Mutating a nanobody against a Gloeothece DUF5678 protein

The starting design was a 118-residue nanobody set against a mostly helical surface of a DUF5678 domain-containing protein from Gloeothece. All structures and changes in binding described here were computed, not measured.

Target sequence: MFAHNTDLYNSHEVDEKIRKIAEAAIEKDKLTEEQEEKLKKLYFQYVGEEEYYYGKRQEESFNKNLPILIKQYSGKYVLFEDGKVIDYDLDEDTLLDRVEETDFYQSRNAIYVRQVPQYTL

Starting nanobody: QVQLQESGGGLVQAGGSLRLSCAASAALSEFFYMGWYRQAPGKERAAAAAALGNGTTSAADSVKGRFTISRDNAKNTVYLQMNSLKPEDTAVYYCAAILIFDLGVVYWGQGTQVTVSS

Folding the sequences together gives this model.
Amino acid sequence: MFAHNTDLYNSHEVDEKIRKIAEAAIEKDKLTEEQEEKLKKLYFQYVGEEEYYYGKRQEESFNKNLPILIKQYSGKYVLFEDGKVIDYDLDEDTLLDRVEETDFYQSRNAIYVRQVPQYTL
Amino acid sequence: QVQLQESGGGLVQAGGSLRLSCAASAALSEFFYMGWYRQAPGKERAAAAAALGNGTTSAADSVKGRFTISRDNAKNTVYLQMNSLKPEDTAVYYCAAILIFDLGVVYWGQGTQVTVSS
Repeated sequence: MFAHNTDLYNSHEVDEKIRKIAEAAIEKDKLTEEQEEKLKKLYFQYVGEEEYYYGKRQEESFNKNLPILIKQYSGKYVLFEDGKVIDYDLDEDTLLDRVEETDFYQSRNAIYVRQVPQYTL
Repeated sequence: QVQLQESGGGLVQAGGSLRLSCAASAALSEFFYMGWYRQAPGKERAAAAAALGNGTTSAADSVKGRFTISRDNAKNTVYLQMNSLKPEDTAVYYCAAILIFDLGVVYWGQGTQVTVSS
């Protein structure tokens, strides 16, 4: 997932807070609902709330469509939205450079790009 | 449901090196956090090294300069390169991870034994 407006915060300070909460939760084998909400709020400061839920929706859809994606796009990077491959390339940077100039990219606050695995895990 | 599988542990002499692997059943881009933990006999499990989804890494003070975490996205695998090993590094090493879009769940591997002889 790539959010357009990612320079809102000091990334080192946010990374340190995120890491500490994650490690405290991992040591207890489970995140409480309170810890999960705290991690989400910190992550929202980094990425944006709407962008987080956009990415979550796209990842769920990508995983649901994975068998079809493997048949058609194995090993390729795909620009993906709601079950549809919008564009693809063997090289991630080439795809992103092309996508950044499109109306698709400029009409959205975030995009979802993933490499399609070559084998089902 | 994500599975993590550690490998690469074993017996090594002090001053030696090992590389541990943590193979994931999901793409590494799905993880918010991946870390290596270790538990020595009679001690609590403690963080050794970690990577965030954005590529930022960290290491515990006791292993800084000796242990390095890295990744191979094509193989869905995270590595722990352990150099200048000491008997104090003897422990079961575990891989742990948290998914970006399911922050309420912690995934653990089964562990791999590292034994450093003097």

Residues are numbered sequentially along each chain, not by an antibody scheme. In CDR3, the binder's Phe101 lay against target Met1, Tyr52, Gly55, Lys56 and Glu59, and its Leu103 against target Leu39 and Lys40. Binder Tyr33, Tyr37, Ala96, Ile98, Val106 and Trp108 gathered around the target's Ile26. In CDR1, Phe32 covered target Ile18, Leu39 and Tyr43, and Glu30 formed a salt bridge with target Arg114. CDR2 met the target at Asp15.

Trial 1 put asparagine in place of Ala26 in CDR1. Our model estimated that this left binding about the same. Neither side chain kept a steady contact with the target, so the new amide apparently had nothing to engage. Alanine stayed.

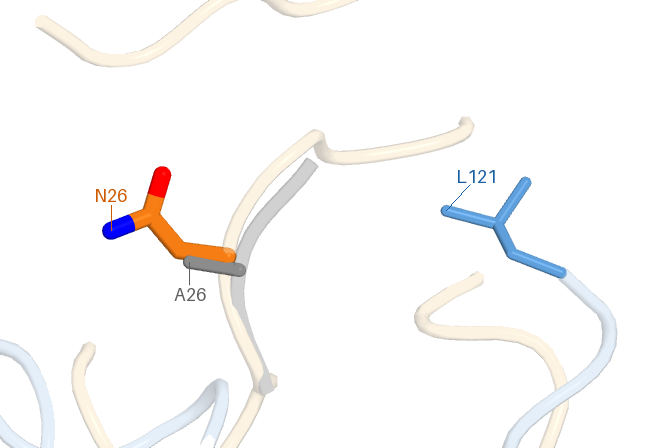
Asparagine in place of Ala26, with the old side chain in gray, the new one in orange and target Leu121 in blue. These views use one predicted model apiece and draw its polar contacts as dashes; the discussion ignores those that don't recur across predictions.

Trial 2 combined glutamine in place of Ser58 in CDR2 with proline in place of Phe101 in CDR3: predicted binding deteriorated sharply. The serine had only grazed target Arg19 and Glu23, whereas the phenylalanine had packed broadly and made a backbone hydrogen bond to target Lys56. The mutant could not be placed reliably. Losing the ring and constraining the loop with proline was a plausible cause, though the two mutations were not separated. Both were dropped.

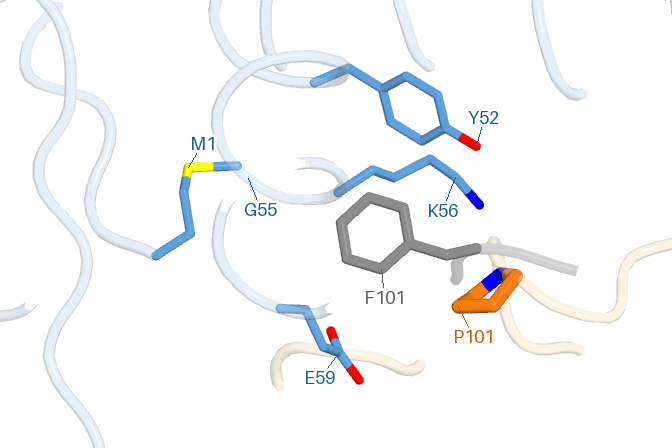
Proline in place of Phe101, shown with target Met1, Tyr52, Gly55, Lys56 and Glu59.

Trial 3, leucine in place of Gly104 in CDR3, amounted to a predicted downgrade to binding. Glycine had scarcely reached target Leu31 and Glu36. Leucine packed against Glu36 and made a backbone hydrogen bond to target Lys28, and CDR2 gained contacts too, but the binder's Ile100 lost its backbone hydrogen bond to target Tyr52. A side chain here may have distorted the loop, and glycine was kept.

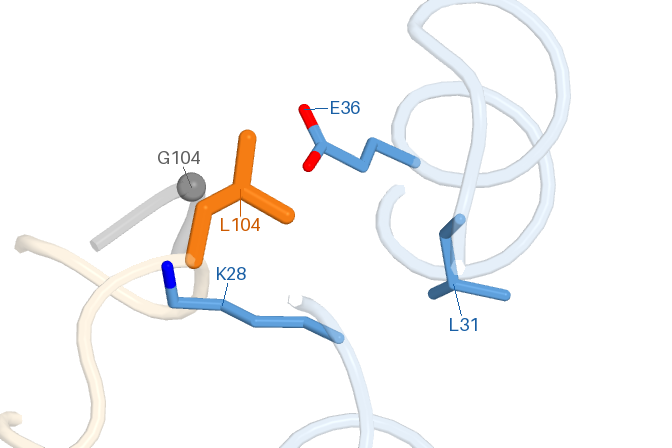
Leucine in place of Gly104, shown with target Lys28, Leu31 and Glu36.

Given valine in place of Ile100 and arginine in place of Phe101 in trial 4, the model expected greatly diminished binding. Ile100 had rested on target Tyr43, next to the patch covered by Phe101. No dependable pose emerged for the mutant. Shortening one nonpolar side chain and charging its neighbor probably undermined this stretch of CDR3, and neither mutation was kept.

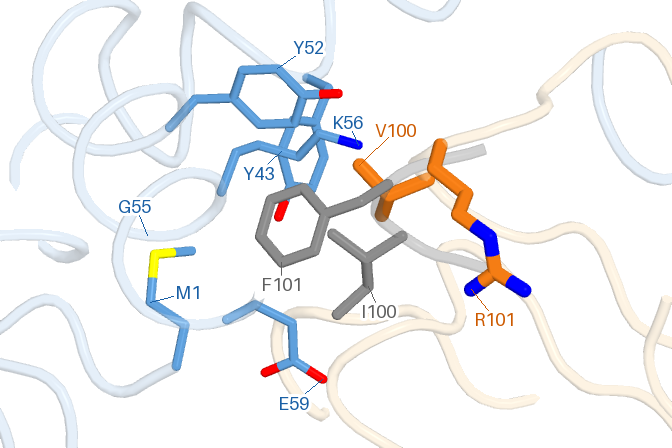
Valine in place of Ile100 and arginine in place of Phe101, shown with target Met1, Tyr43, Tyr52, Lys56 and Glu59.

In trial 5, our model estimated that serine in place of Gly104 diminished binding. Glycine had offered little to target Leu31 and Glu36, and the serine variant's pose was too uncertain for contacts to explain the result. Since a small polar residue and a larger nonpolar one both fared worse, the loop may depend on glycine's backbone freedom. The starting design remained the best design so far.

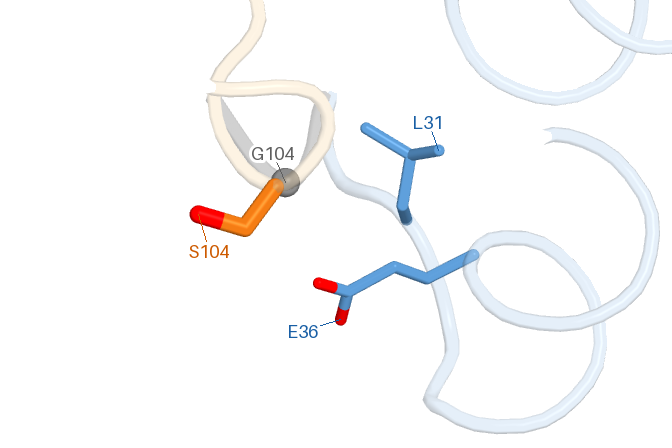
Serine in place of Gly104, shown with target Leu31 and Glu36.

Trial 6 put phenylalanine in place of Thr56 in CDR2: predicted binding improved. Threonine had hydrogen bonded to target Asp15, while the ring spread across target His12, Asp15, Glu16 and Arg19. Even charged side chains have carbon stems on which a ring can rest, which may explain the gain. Binder Ala50, Leu52 and Ile98 also picked up packing, although the salt bridge from binder Arg45 to target Asp29 disappeared. Phe56 was carried forward.

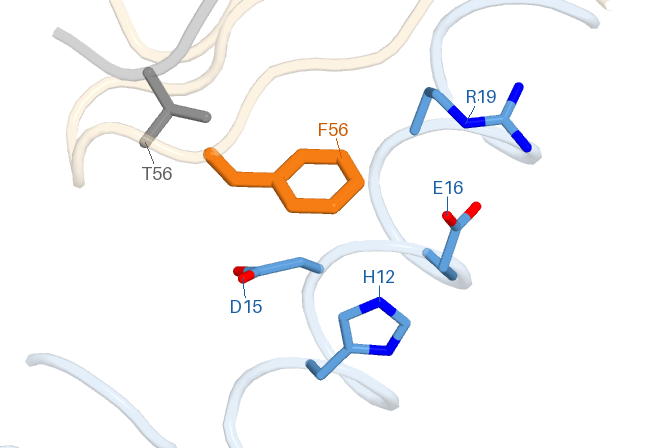
Phenylalanine in place of Thr56, shown with target His12, Asp15, Glu16 and Arg19.

Trial 7, isoleucine in place of Val106 in CDR3, counted as an upgrade to modelled binding. Valine had touched target Ile26 and Asp29. Isoleucine, one carbon larger, kept both and reached target Lys30 and Leu31, while the nanobody's framework gained contacts with target Glu27 and Asp29. The extra carbon seemed to fill spare room where the target's helix gives way to a loop. Ile106 joined Phe56 in the best design so far.

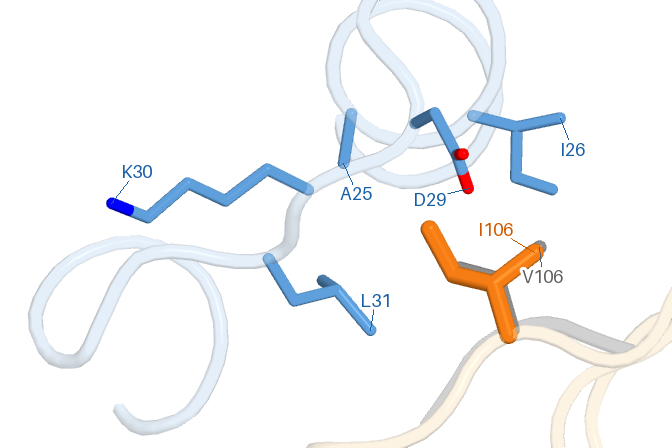
Isoleucine in place of Val106, shown with target Ala25, Ile26, Asp29, Lys30 and Leu31.

With arginine in place of Leu103 in trial 8, the model expected much weaker binding. This CDR3 leucine had nestled against target Glu36, Leu39 and Lys40, but arginine only brushed Glu36. The binder's Glu30 also traded its salt bridge with target Arg114 for one with target Lys56. A positive charge probably suited neither the nonpolar Leu39 nor the like-charged Lys40. Leucine stayed.

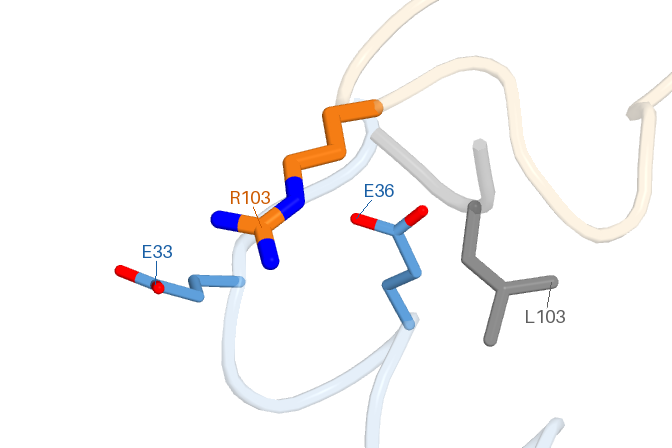
Arginine in place of Leu103, with the old binder laid onto the new pose, shown with target Glu33 and Glu36.

Trial 9 paired leucine in place of Phe32 in CDR1 with proline in place of Val105 in CDR3. Our model estimated that together they boosted binding. Leucine met the same target residues as the ring had, Ile18, Leu39 and Tyr43. Valine had skimmed target Leu31, and proline made no lasting contact. Binder Ala96 and Ile98 gained packing on target Ile26 and Ala22, respectively, while the framework contacts from trial 7 were lost. A better fit for leucine or a stiffer loop could have been responsible, but neither mutation was tested alone. Both were carried forward.

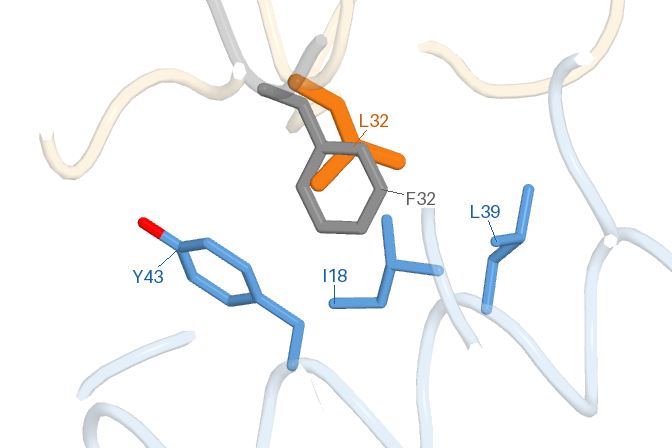
Leucine in place of Phe32, shown with target Ile18, Leu39 and Tyr43.

Trial 10 again put arginine in place of Leu103, now in the updated design: computed binding fell far below that of the best design so far. This time arginine packed against target Glu33 and Glu36, forming a salt bridge and a backbone hydrogen bond with the latter. It still gave up target Leu39 and Lys40, and binder Glu30 again lost its bridge to target Arg114. The new charge pair apparently could not repay those losses, and the mutation was dropped.

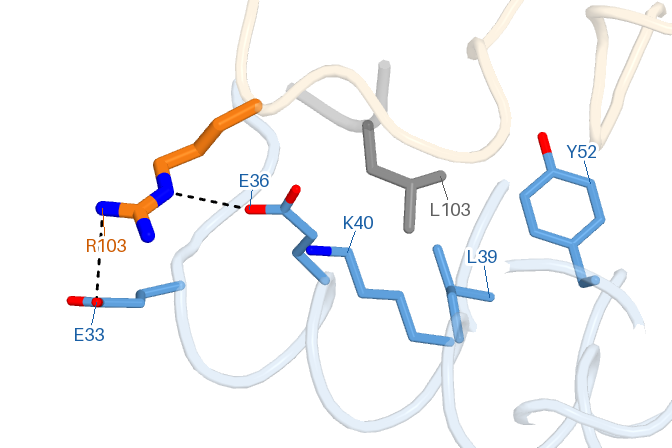
Arginine in place of Leu103, shown with target Glu33, Glu36, Leu39, Lys40 and Tyr52.

Trial 11, threonine in place of Glu30 in CDR1 and phenylalanine in place of Ile98 in CDR3, came out as a predicted downgrade. Threonine still touched target Glu59 and Arg114. It removed the like-charge encounter with the first, but also the salt bridge with the second. Phenylalanine met target Ala22, Ile26 and Leu31 as isoleucine had, while binder Ala96 lost touch with Ile26. Either the missing bridge or crowding by the ring could have been the cost. Neither mutation was kept.

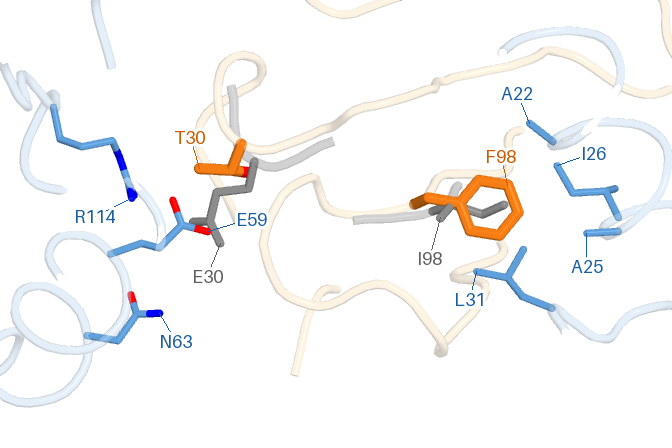
Threonine in place of Glu30 and phenylalanine in place of Ile98, shown with target Ala22, Ile26, Leu31, Glu59 and Arg114.

Given methionine in place of Phe101 in trial 12, the model expected binding to be greatly reduced. The ring had by now settled against target Phe2, Tyr52, Gly55, Lys56 and Glu59. Methionine preserved the backbone hydrogen bond to Lys56 but missed Phe2 and Glu59. Elsewhere, binder Ser25, Glu30 and Leu103 lost their packing on target Leu121, Glu59 and Leu39, respectively. A flexible nonpolar chain seemed a poor substitute for a broad, flat ring, and phenylalanine stayed.

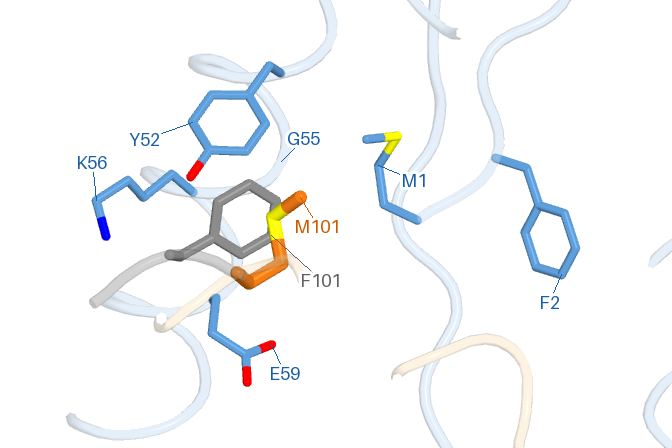
Methionine in place of Phe101, shown with target Met1, Phe2, Tyr52, Gly55, Lys56 and Glu59.

In trial 13, our model estimated that glutamate in place of Leu32, together with leucine in place of Phe56, severely diminished binding. Leu32 had sat among target Ile18, Leu39 and Tyr43, and Phe56 on target Asp15 and Glu16. The mutant gave no trustworthy pose. Burying a carboxylate among nonpolar side chains is usually costly, though losing the CDR2 ring may also have mattered. Both mutations were discarded.

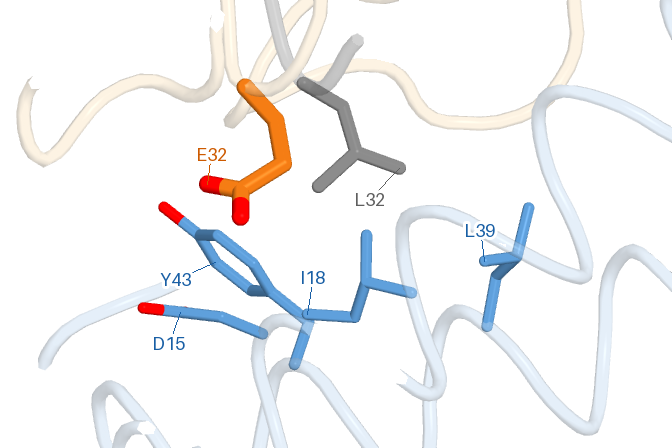
Glutamate in place of Leu32, shown with target Asp15, Ile18, Leu39 and Tyr43.

Trial 14 brought tryptophan in place of Phe56 and isoleucine in place of Leu103: predicted binding held roughly steady. Tryptophan kept target Asp15 and Glu16, reached target His12 and Arg19, and hydrogen bonded to His12. Isoleucine retained leucine's contacts with target Glu36, Leu39 and Lys40. Both conservative swaps appeared to be tolerated, although a gain from one could have hidden a loss from the other. The best design so far was unchanged.

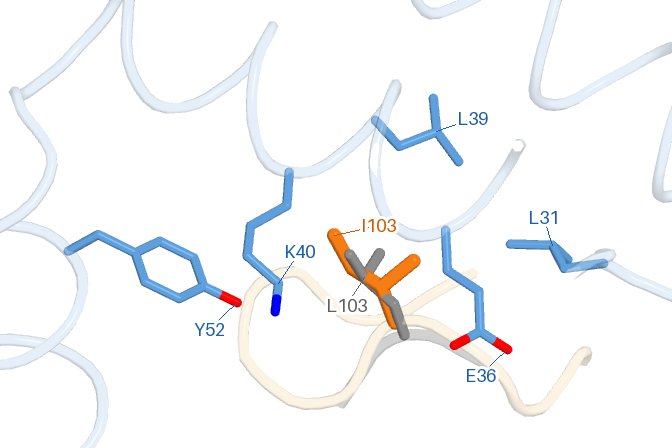
Isoleucine in place of Leu103, shown with target Leu31, Glu36, Leu39, Lys40 and Tyr52.

Trial 15, phenylalanine in place of Leu103 and asparagine in place of Ile106, was a large downgrade to computed binding. Phenylalanine kept leucine's partners and added target Leu31. Asparagine hydrogen bonded to the backbone of target Ala25 and still touched Ile26, but lacked isoleucine's packing on target Ala25, Asp29 and Lys30. A polar amide may have fitted poorly there, or the ring may have been too bulky at 103. Neither was carried forward.

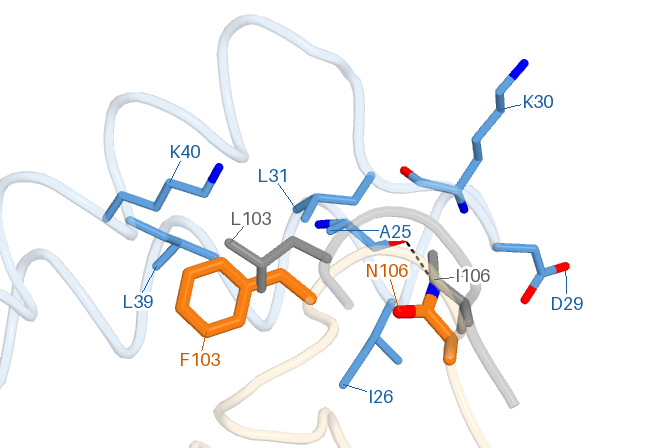
Phenylalanine in place of Leu103 and asparagine in place of Ile106, shown with target Ala25, Ile26, Asp29, Lys30, Leu31, Leu39 and Lys40.

With leucine in place of Phe101 in trial 16, the model expected diminished binding. Leucine kept most of the ring's contacts and the backbone hydrogen bond, touching target Met1 instead of Phe2. The same contacts elsewhere were lost as with methionine. Unlike methionine, leucine still reached target Glu59, which may be why it cost less. Phenylalanine was retained.

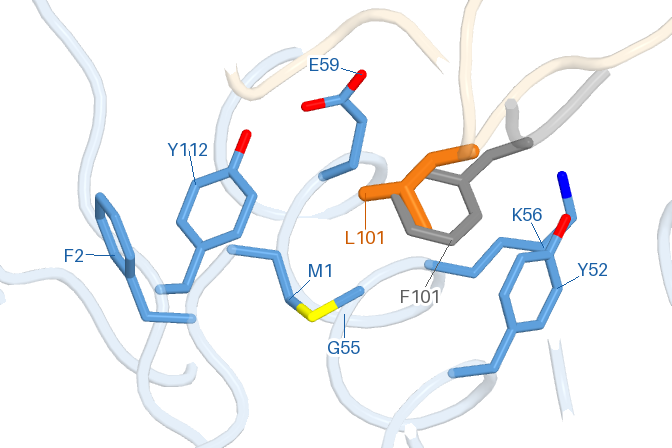
Leucine in place of Phe101, shown with target Met1, Phe2, Tyr52, Gly55, Lys56, Glu59 and Tyr112.

Trial 17 put threonine in place of Tyr33 in CDR1 and proline in place of Leu52 in CDR2. Our model estimated a steep drop in binding. Tyrosine had covered target Ala22, Glu23 and Ile26 and hydrogen bonded to Glu23, whereas threonine reached only Ala22. Proline lost leucine's hold on target Asp15 and Ile18, and the nanobody shifted. Removing two supports along the same helix probably unsettled the interface, though their shares were unknown. Both mutations were dropped.

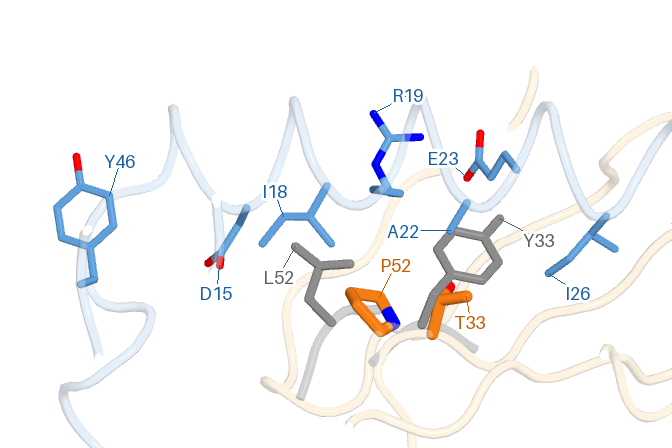
Threonine in place of Tyr33 and proline in place of Leu52, shown with target Asp15, Ile18, Ala22, Glu23 and Ile26.

The best design overall came from trial 9, with leucine in place of Phe32, phenylalanine in place of Thr56, proline in place of Val105 and isoleucine in place of Val106. It was predicted to bind far better than the starting design, and its interface was modelled with confidence.

Final nanobody: QVQLQESGGGLVQAGGSLRLSCAASAALSEFLYMGWYRQAPGKERAAAAAALGNGFTSAADSVKGRFTISRDNAKNTVYLQMNSLKPEDTAVYYCAAILIFDLGPIYWGQGTQVTVSS

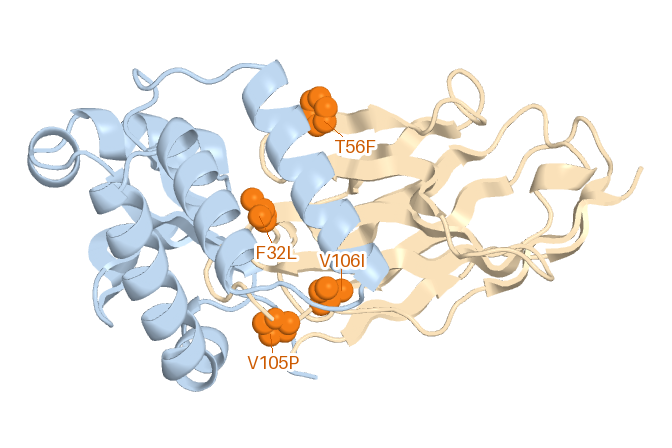
The whole final complex, with the target in pale blue, the binder in pale orange and the side chains that differ from the start as orange spheres.

Against this target, the predictions favored well-fitted nonpolar side chains along the helices. The clearest preferences were in CDR3: phenylalanine at 101 against target Tyr52, Gly55, Lys56 and Glu59, leucine or perhaps isoleucine at 103 against target Leu39 and Lys40, and isoleucine at 106 beside target Ile26. In CDR2, they favored an aromatic ring at 56 over target Asp15 and Glu16. Paired mutations gave less direct support for the binder's Leu32 with Pro105, and for keeping its Tyr33, Leu52, Ile98, Ile100 and salt-bridging Glu30.

The predictions argued against replacing the binder's ring at 101, putting arginine at 103 or adding a side chain at Gly104, and more tentatively against a charge at 32 or a polar residue at 106. Variants that gained a hydrogen bond or salt bridge while giving up nonpolar packing were expected to bind less well.